Interviewer: This site mixes exposed hydrocarbon with charged side chains, so a binder must cover greasy surface without stranding charges away from water. The target is the SbtR-like C-terminal domain of a bacterial transcriptional regulator: MRAAGTRLLTRAQAEGMARTDIDGTDLFALARSLAWLSDQPSLAPRADHLFDVVVSAIVTSAGSRDVERAP

The starting design is a 92-residue minibinder: SPSESEEERRRRRRRAYRRIRRRVIRWARSQPSGYSSEQVATLALFAALAYAARKSEEEVRELLRDAAESLGLDLSDEDIGEFVDLILALQD

Structure prediction before any mutation:
């Protein structure tokens, strides 16, 4: 499971799809968090929005229609 | 500035992510085996990433096949085709 997430993420990073400062452990933790949220009755109504937040955080500037800034 | 509405683009992407997630959940619920919320969330994440990165039909199909195998999901060729069709349609 962790190896699968790492390989998929590494591919996405190499193709410019995903930010390069996270690893498979981070992605796995985020996926588990989203899954947990979906199972909580009080938080399930927010799951669509939080999914969008997480995807937006992972997608590079190229994917999110860049707001490239010099940090 | 009056570039293509940034807000409208963001709203379109938000809607697309939501549709992708809901389709993955719907598919998972239709399966007799039942998949964990973690498997479902992970597949939805990578499908949404493929959408956001504007991957081609071939790239999306390959990613979904790879993700299904890696996650232990029993996605048929028909299921993969339906997800590919959705993602490509949302990219337009």
């Amino acid at each position: 499971m962790r190896a699968a997430g790492t390989r998929l993420l590494t591919r996405a990073q190499a193709e410019g799809m995903a930010r390069t400062d996270i690893d498979g452990t981070d992605l796995f933790a985020l996926a588990r968090s989203l899954a947990w949220l979906s199972d909580q009755p009080s938080l399930a109504p927010r799951a669509d929005h939080l999914f969008d937040v997480v995807v937006s955080a992972i997608v590079t500037s190229a994917g999110s229609r860049d707001v490239e800034r010099a940090p | 500035s009056p570039s293509e509405s940034e807000e409208e683009r963001r709203r379109r992407r938000r809607r697309a992510y939501r549709r992708i997630r809901r389709r993955v959940i719907r598919w998972a619920r239709s399966q007799p085996s039942g998949y964990s919320s973690e498997q479902v969330a992970t597949l939805a994440l990578f499908a949404a990433l493929a959408y956001a990165a504007r991957k081609s039909e071939e790239e999306v199909r390959e990613l979904l096949r790879d993700a299904a195998e890696s996650l232990g999901l029993d996605l048929s060729d028909e299921d993969i085709g339906e997800f590919v069709d959705l993602i490509l349609a949302l990219q337009d």

How much of what follows is measured?

Designer: Nothing: structures and binding outcomes alike are computed. Substitutions are always in the binder, and each design is compared with the template, the best so far, initially the starting design.

Interviewer: Take arginine 21 to valine with serine 70 to leucine. Arg21 touches target Ala47 and Phe51, salt-bridges Asp48 and hydrogen-bonds Ser38; Ser70 meets target Ala4 and Arg7.

Designer: The pair is predicted to weaken binding greatly. Val21 keeps only Phe51, while Leu70 touches target Met1 and Ala4. Hydrocarbon probably cannot replace the lost polar bonds.

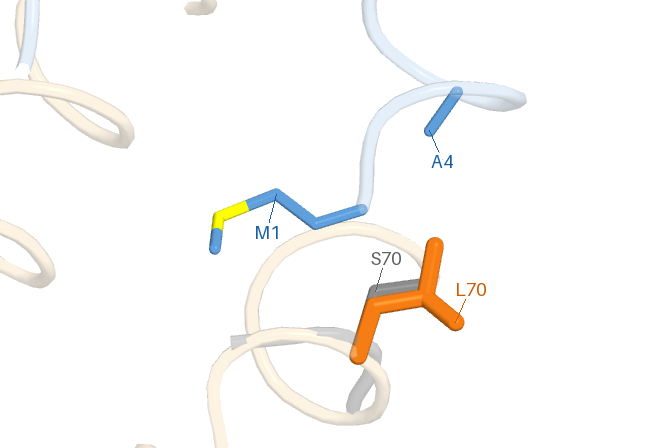
Serine 70 to leucine near target Met1 and Ala4, with the old side chain gray, the new one orange and the target blue. Here and below, any dashes link polar atoms that lie close in one sampled model; the discussion ignores those that don't recur across predictions.

Interviewer: What about alanine 44 to asparagine and leucine 71 to tyrosine? Ala44 rests on target Phe51; Leu71 grazes target Met1.

Designer: They are predicted to destabilize the complex severely. Tyr71 reaches target Arg2. Asn44 still meets Phe51, but binder Tyr17 and Arg21 lose that ring, suggesting crowding.

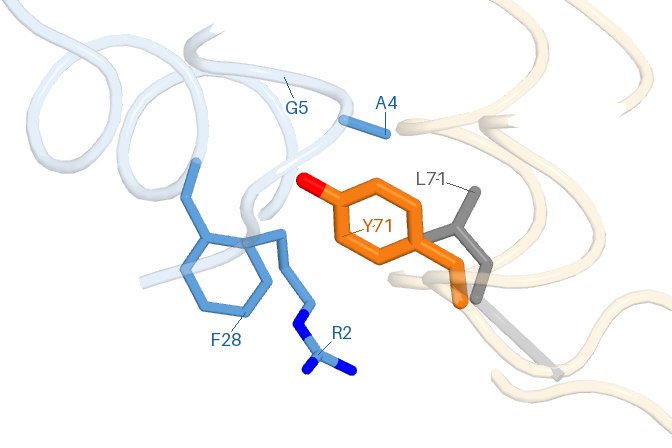
Leucine 71 to tyrosine, with target Arg2, Ala4, Gly5 and Phe28.

Interviewer: And leucine 49 to tryptophan, with leucine 71 to valine? Leu49 lies against target Ile58 and Val59.

Designer: Binding is predicted to weaken. Trp49 reaches target Leu8, Leu9 and Leu27 but leaves Ile58, and Val71 makes little contact. The large ring may fit awkwardly.

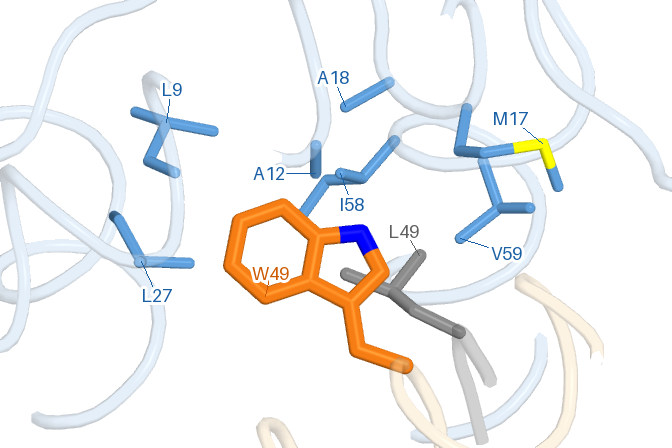
Leucine 49 to tryptophan, with target Leu9, Leu27, Ile58 and Val59.

Interviewer: Consider arginine 13 to lysine and leucine 45 to phenylalanine. Arg13 has no steady partner; Leu45 contacts target Ala31, Leu34 and Phe51.

Designer: This is predicted to destabilize the complex. Lys13 stays free, while Phe45 adds target Leu27, Val54 and Val55. Binder Ser70 loses its hydrogen bond, but the contacts offer no clear explanation.

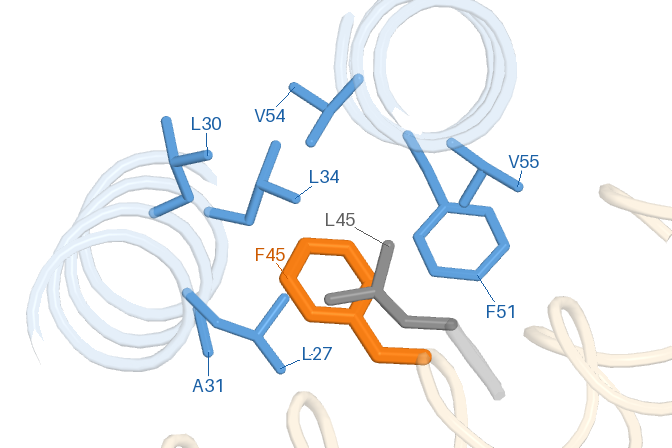
Leucine 45 to phenylalanine among target Leu27, Ala31, Leu34, Phe51 and Val55.

Interviewer: How about alanine 44 to tyrosine, beside target Phe51, plus glutamate 59 to alanine, which has no steady contact?

Designer: Together they are predicted to weaken binding sharply. Tyr44 touches Phe51, but binder Tyr17 and Leu45 no longer do. Its bulk plausibly displaces them.

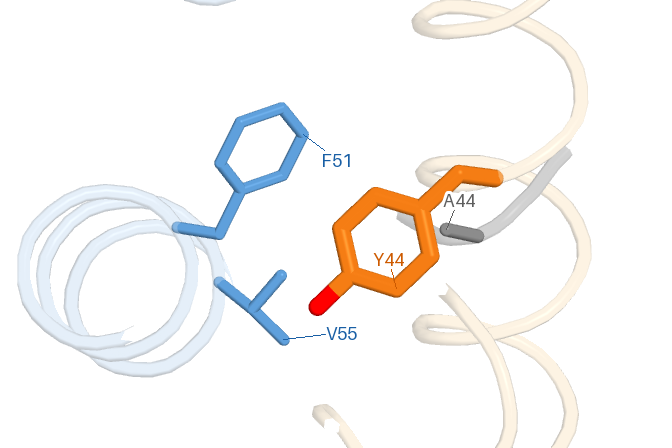
Alanine 44 to tyrosine, with target Phe51 and Val55.

Interviewer: Now tyrosine 17 to alanine and arginine 21 to tyrosine. Tyr17 covers target Phe51, Asp52 and Val55; Arg21 pairs with target Asp48.

Designer: The substitutions are predicted to destabilize the complex. Ala17 keeps the same neighbors with less surface. Tyr21 lies against Asp48 but forms no salt bridge, a likely cost.

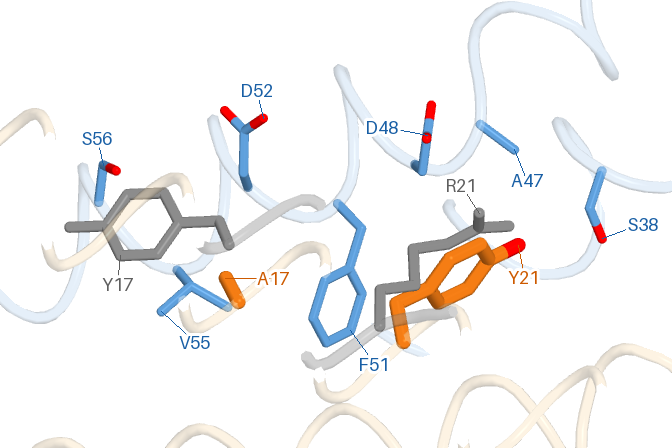
Tyrosine 17 to alanine and arginine 21 to tyrosine, with target Asp48, Phe51, Asp52 and Val55.

Interviewer: What of tyrosine 17 to phenylalanine with alanine 44 to valine? Both originals touch target Phe51.

Designer: That is predicted to weaken binding. Val44 stays on Phe51, while Phe17 retains only target Val55. The branched valine may nudge its neighbor away.

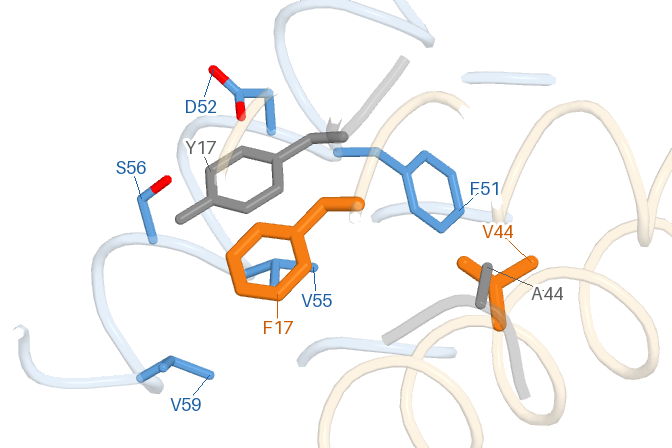
Tyrosine 17 to phenylalanine and alanine 44 to valine, with target Phe51, Asp52 and Val55.

Interviewer: Take arginine 21 to methionine and arginine 22 to asparagine. Both arginines salt-bridge target Asp48.

Designer: The complex is predicted to be destabilized. Met21 touches just target Phe51, and Asn22 has no steady partner. Methionine mimics arginine's greasy stem, but the missing charges probably matter.

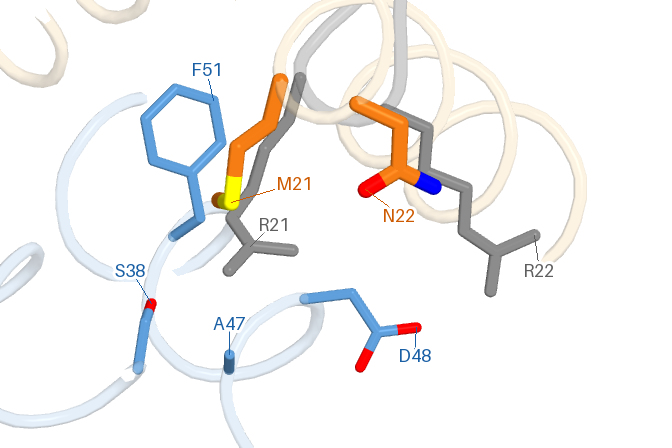
Arginine 21 to methionine and arginine 22 to asparagine, with target Ser38, Ala47, Asp48 and Phe51.

Interviewer: And arginine 13 to leucine, at an unpaired position, with arginine 21 to alanine, at the Asp48 salt bridge?

Designer: Binding is predicted to weaken greatly. Leu13 finds no partner, and Ala21 keeps only target Phe51. Every replacement of Arg21 accompanies a loss, suggesting its reach and charge count, though none is made alone.

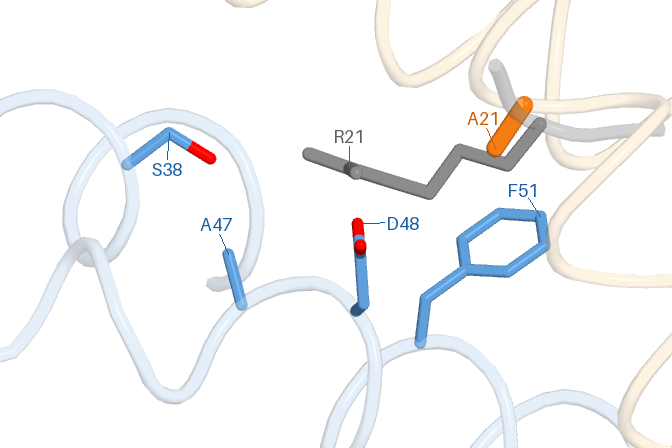
Arginine 21 to alanine, with target Ser38, Ala47, Asp48 and Phe51.

Interviewer: Consider tyrosine 17 to phenylalanine with leucine 45 to glutamine. Both originals contact target Phe51, and Leu45 also meets Ala31 and Leu34.

Designer: These are predicted to destabilize the complex. Phe17 keeps tyrosine's contacts this time. Gln45 hydrogen-bonds the target backbone at Leu27 and Ala31 but leaves Leu34 and Phe51, probably a poor exchange in such greasy surroundings.

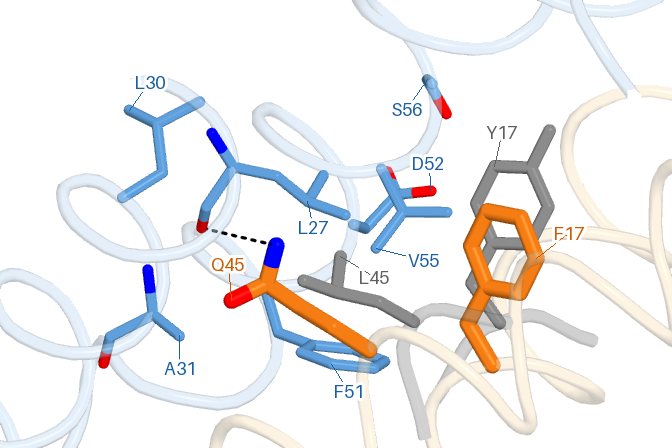
Leucine 45 to glutamine and tyrosine 17 to phenylalanine, with target Leu27, Ala31, Phe51 and Val55.

Interviewer: What about alanine 50 to asparagine and leucine 71 to lysine? They brush target Met17 and Met1, respectively.

Designer: The design is predicted to weaken binding. Asn50 skims target Leu8, and Lys71 lies on Met1 and Phe28. Placing polar groups beside hydrocarbon may cost them hydration.

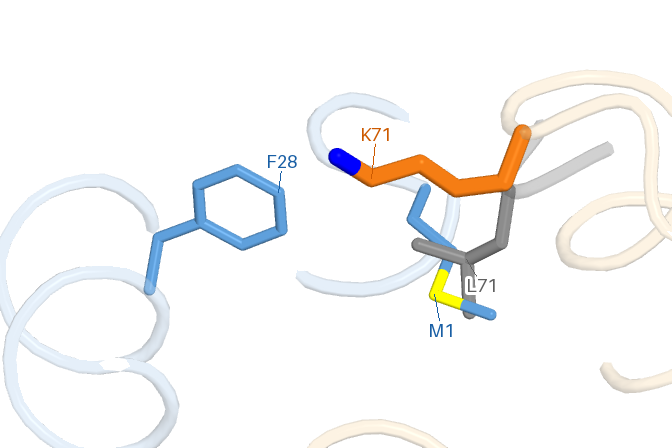
Leucine 71 to lysine, with target Met1 and Phe28.

Interviewer: Then serine 37 to alanine and alanine 67 to serine? Ser37 touches target Ala35 and hydrogen-bonds Asp39; Ala67 rests on target Leu8.

Designer: They are predicted to destabilize the complex. Ala37 keeps Ala35 but lacks the hydroxyl for Asp39, and Ser67 hardly reaches Leu8. Either loss could contribute.

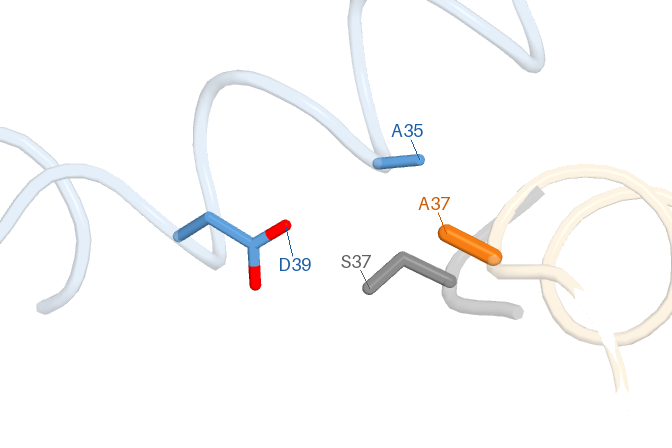
Serine 37 to alanine, with target Ala35 and Asp39.

Interviewer: How about arginine 22 to glutamine and leucine 63 to proline? Arg22 pairs with target Asp48; Leu63 skirts target Leu8, Arg11 and Met17.

Designer: Predicted binding is essentially unchanged, so the template stays. Gln22 hydrogen-bonds Asp48, perhaps standing in for the salt bridge. Pro63 settles against Leu8, apparently tolerated despite proline's tendency to disrupt helices.

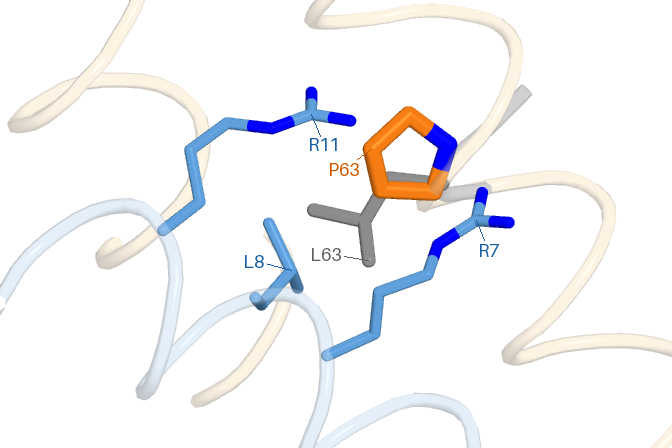
Leucine 63 to proline, with target Arg7, Leu8 and Arg11.

Interviewer: Take alanine 53 to leucine, where Ala53 touches target Met17, along with leucine 63 to valine at that same light contact.

Designer: This is predicted to strengthen binding, and both substitutions enter the template. Leu53 spans target Leu8, Ala12 and Met17, and Val63 meets Leu8. They probably fill this hydrophobic patch better, although their shares cannot be separated.

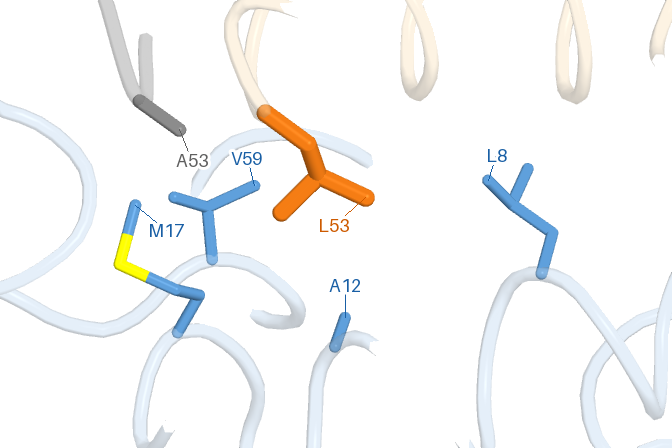
Alanine 53 to leucine, with target Leu8, Ala12, Met17 and Val59.

Interviewer: On that template, what of alanine 44 to glutamate and leucine 49 to asparagine? Ala44 adjoins target Phe51; Leu49 now contacts target Leu8, Leu27 and Ile58.

Designer: The pair is predicted to destabilize the complex severely. Glu44 puts a charge against Phe51, and Asn49 only grazes the hydrophobic patch. Both probably give up water with little in return.

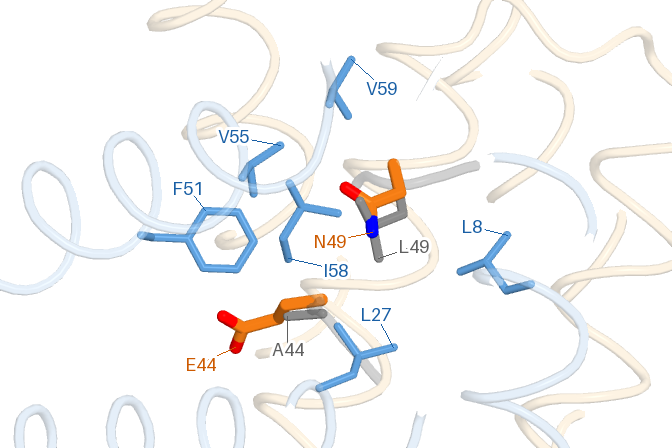
Leucine 49 to asparagine and alanine 44 to glutamate, with target Leu8, Leu27, Phe51 and Ile58.

Interviewer: And alanine 50 to methionine with alanine 67 to serine? Here Ala50 has no steady contact, and Ala67 brushes target Ala4.

Designer: These are predicted to stabilize the complex, and both are carried forward. Met50 reaches target Leu8, while binder Leu53 trades Leu8 for Val59. Ser67 still only brushes Ala4, so methionine's flexible, greasy chain is the likelier cause, though it is not isolated.

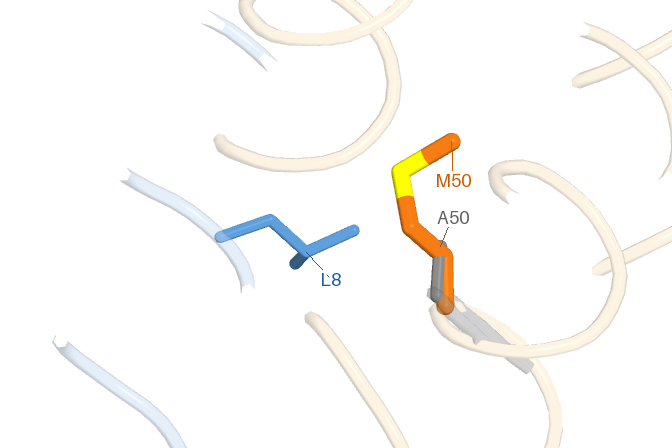
Alanine 50 to methionine beside target Leu8.

Interviewer: What about glutamate 6 to proline and valine 63 to asparagine? Glu6 grazes target Val67 and Glu68; Val63 now only skims target Ala4.

Designer: The prediction shows little change in stability, and the template is retained. Pro6 has no steady partner, and Asn63 lightly touches Ala4 and Leu8. Both positions seem peripheral in this template.

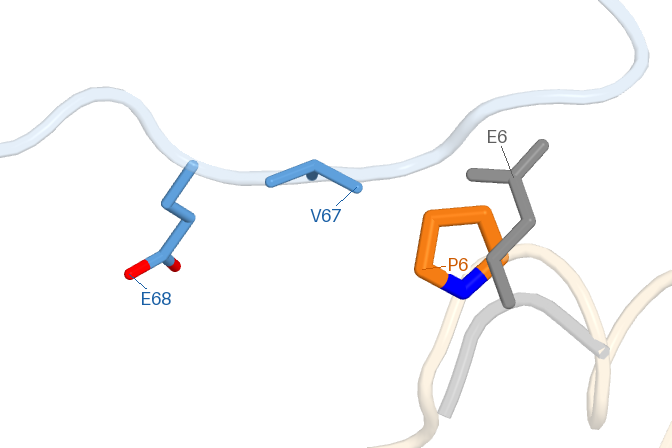
Glutamate 6 to proline, with target Val67 and Glu68.

Interviewer: Consider alanine 44 to glutamine, against target Phe51, and phenylalanine 46 to aspartate. Phe46 covers target Gly5, Leu27 and Phe28.

Designer: They are predicted to weaken binding. Gln44 remains by Phe51, but Asp46 only skims Gly5 and Leu8. A short carboxylate is probably a poor cover for this nonpolar surface.

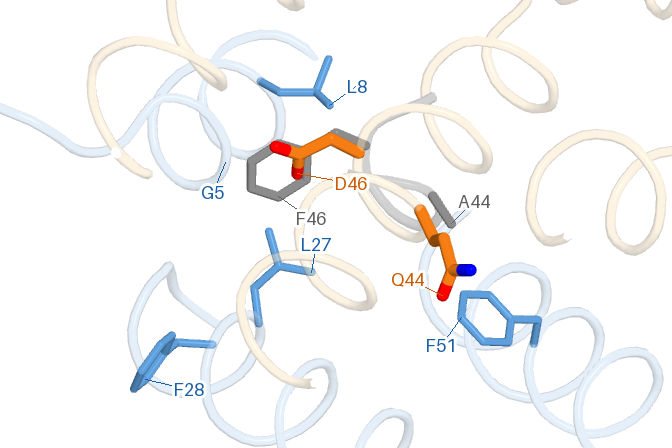
Phenylalanine 46 to aspartate and alanine 44 to glutamine, with target Gly5, Leu27, Phe28 and Phe51.

Interviewer: Which design comes out best overall?

Designer: The one carrying Met50, Leu53, Val63 and Ser67. It has a confidently modelled interface and is predicted to stabilize the complex greatly relative to the start.

Its sequence is: SPSESEEERRRRRRRAYRRIRRRVIRWARSQPSGYSSEQVATLALFAALMYALRKSEEEVREVLRDSAESLGLDLSDEDIGEFVDLILALQD

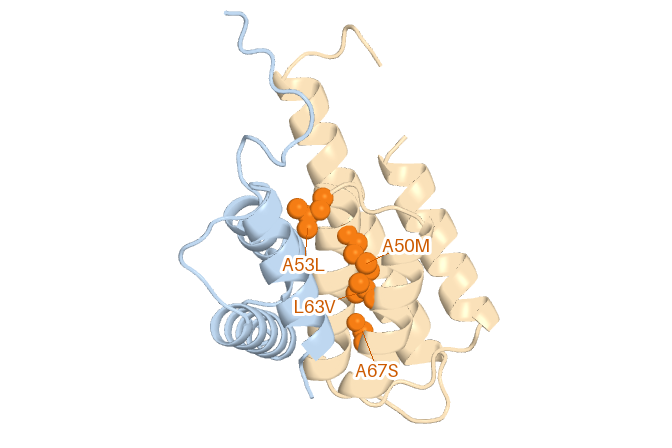
The final complex, with the target pale blue, the binder pale orange and the side chains that differ from the start as orange spheres.

Interviewer: So what does this target want from a binder?

Designer: The predictions favor a hydrophobic second helix with polar partners around it. In the binder, that means leucines at 45 and 49, phenylalanine at 46, and long nonpolar side chains at 50 and 53, covering target Leu8, Ala12, Met17, Leu27, Phe28, Ile58 and Val59. Around target Phe51, they favor Tyr17 and a small Ala44.

On the polar side, they favor keeping binder Arg21 for target Asp48 and Ser37 for target Asp39, while positions 6, 22 and 63 look more forgiving. They disfavor enlarging position 44, aromatic rings at 45 or 49, and polar groups at 45, 46 or 49. Since the substitutions all come in pairs, each of these preferences is an inference.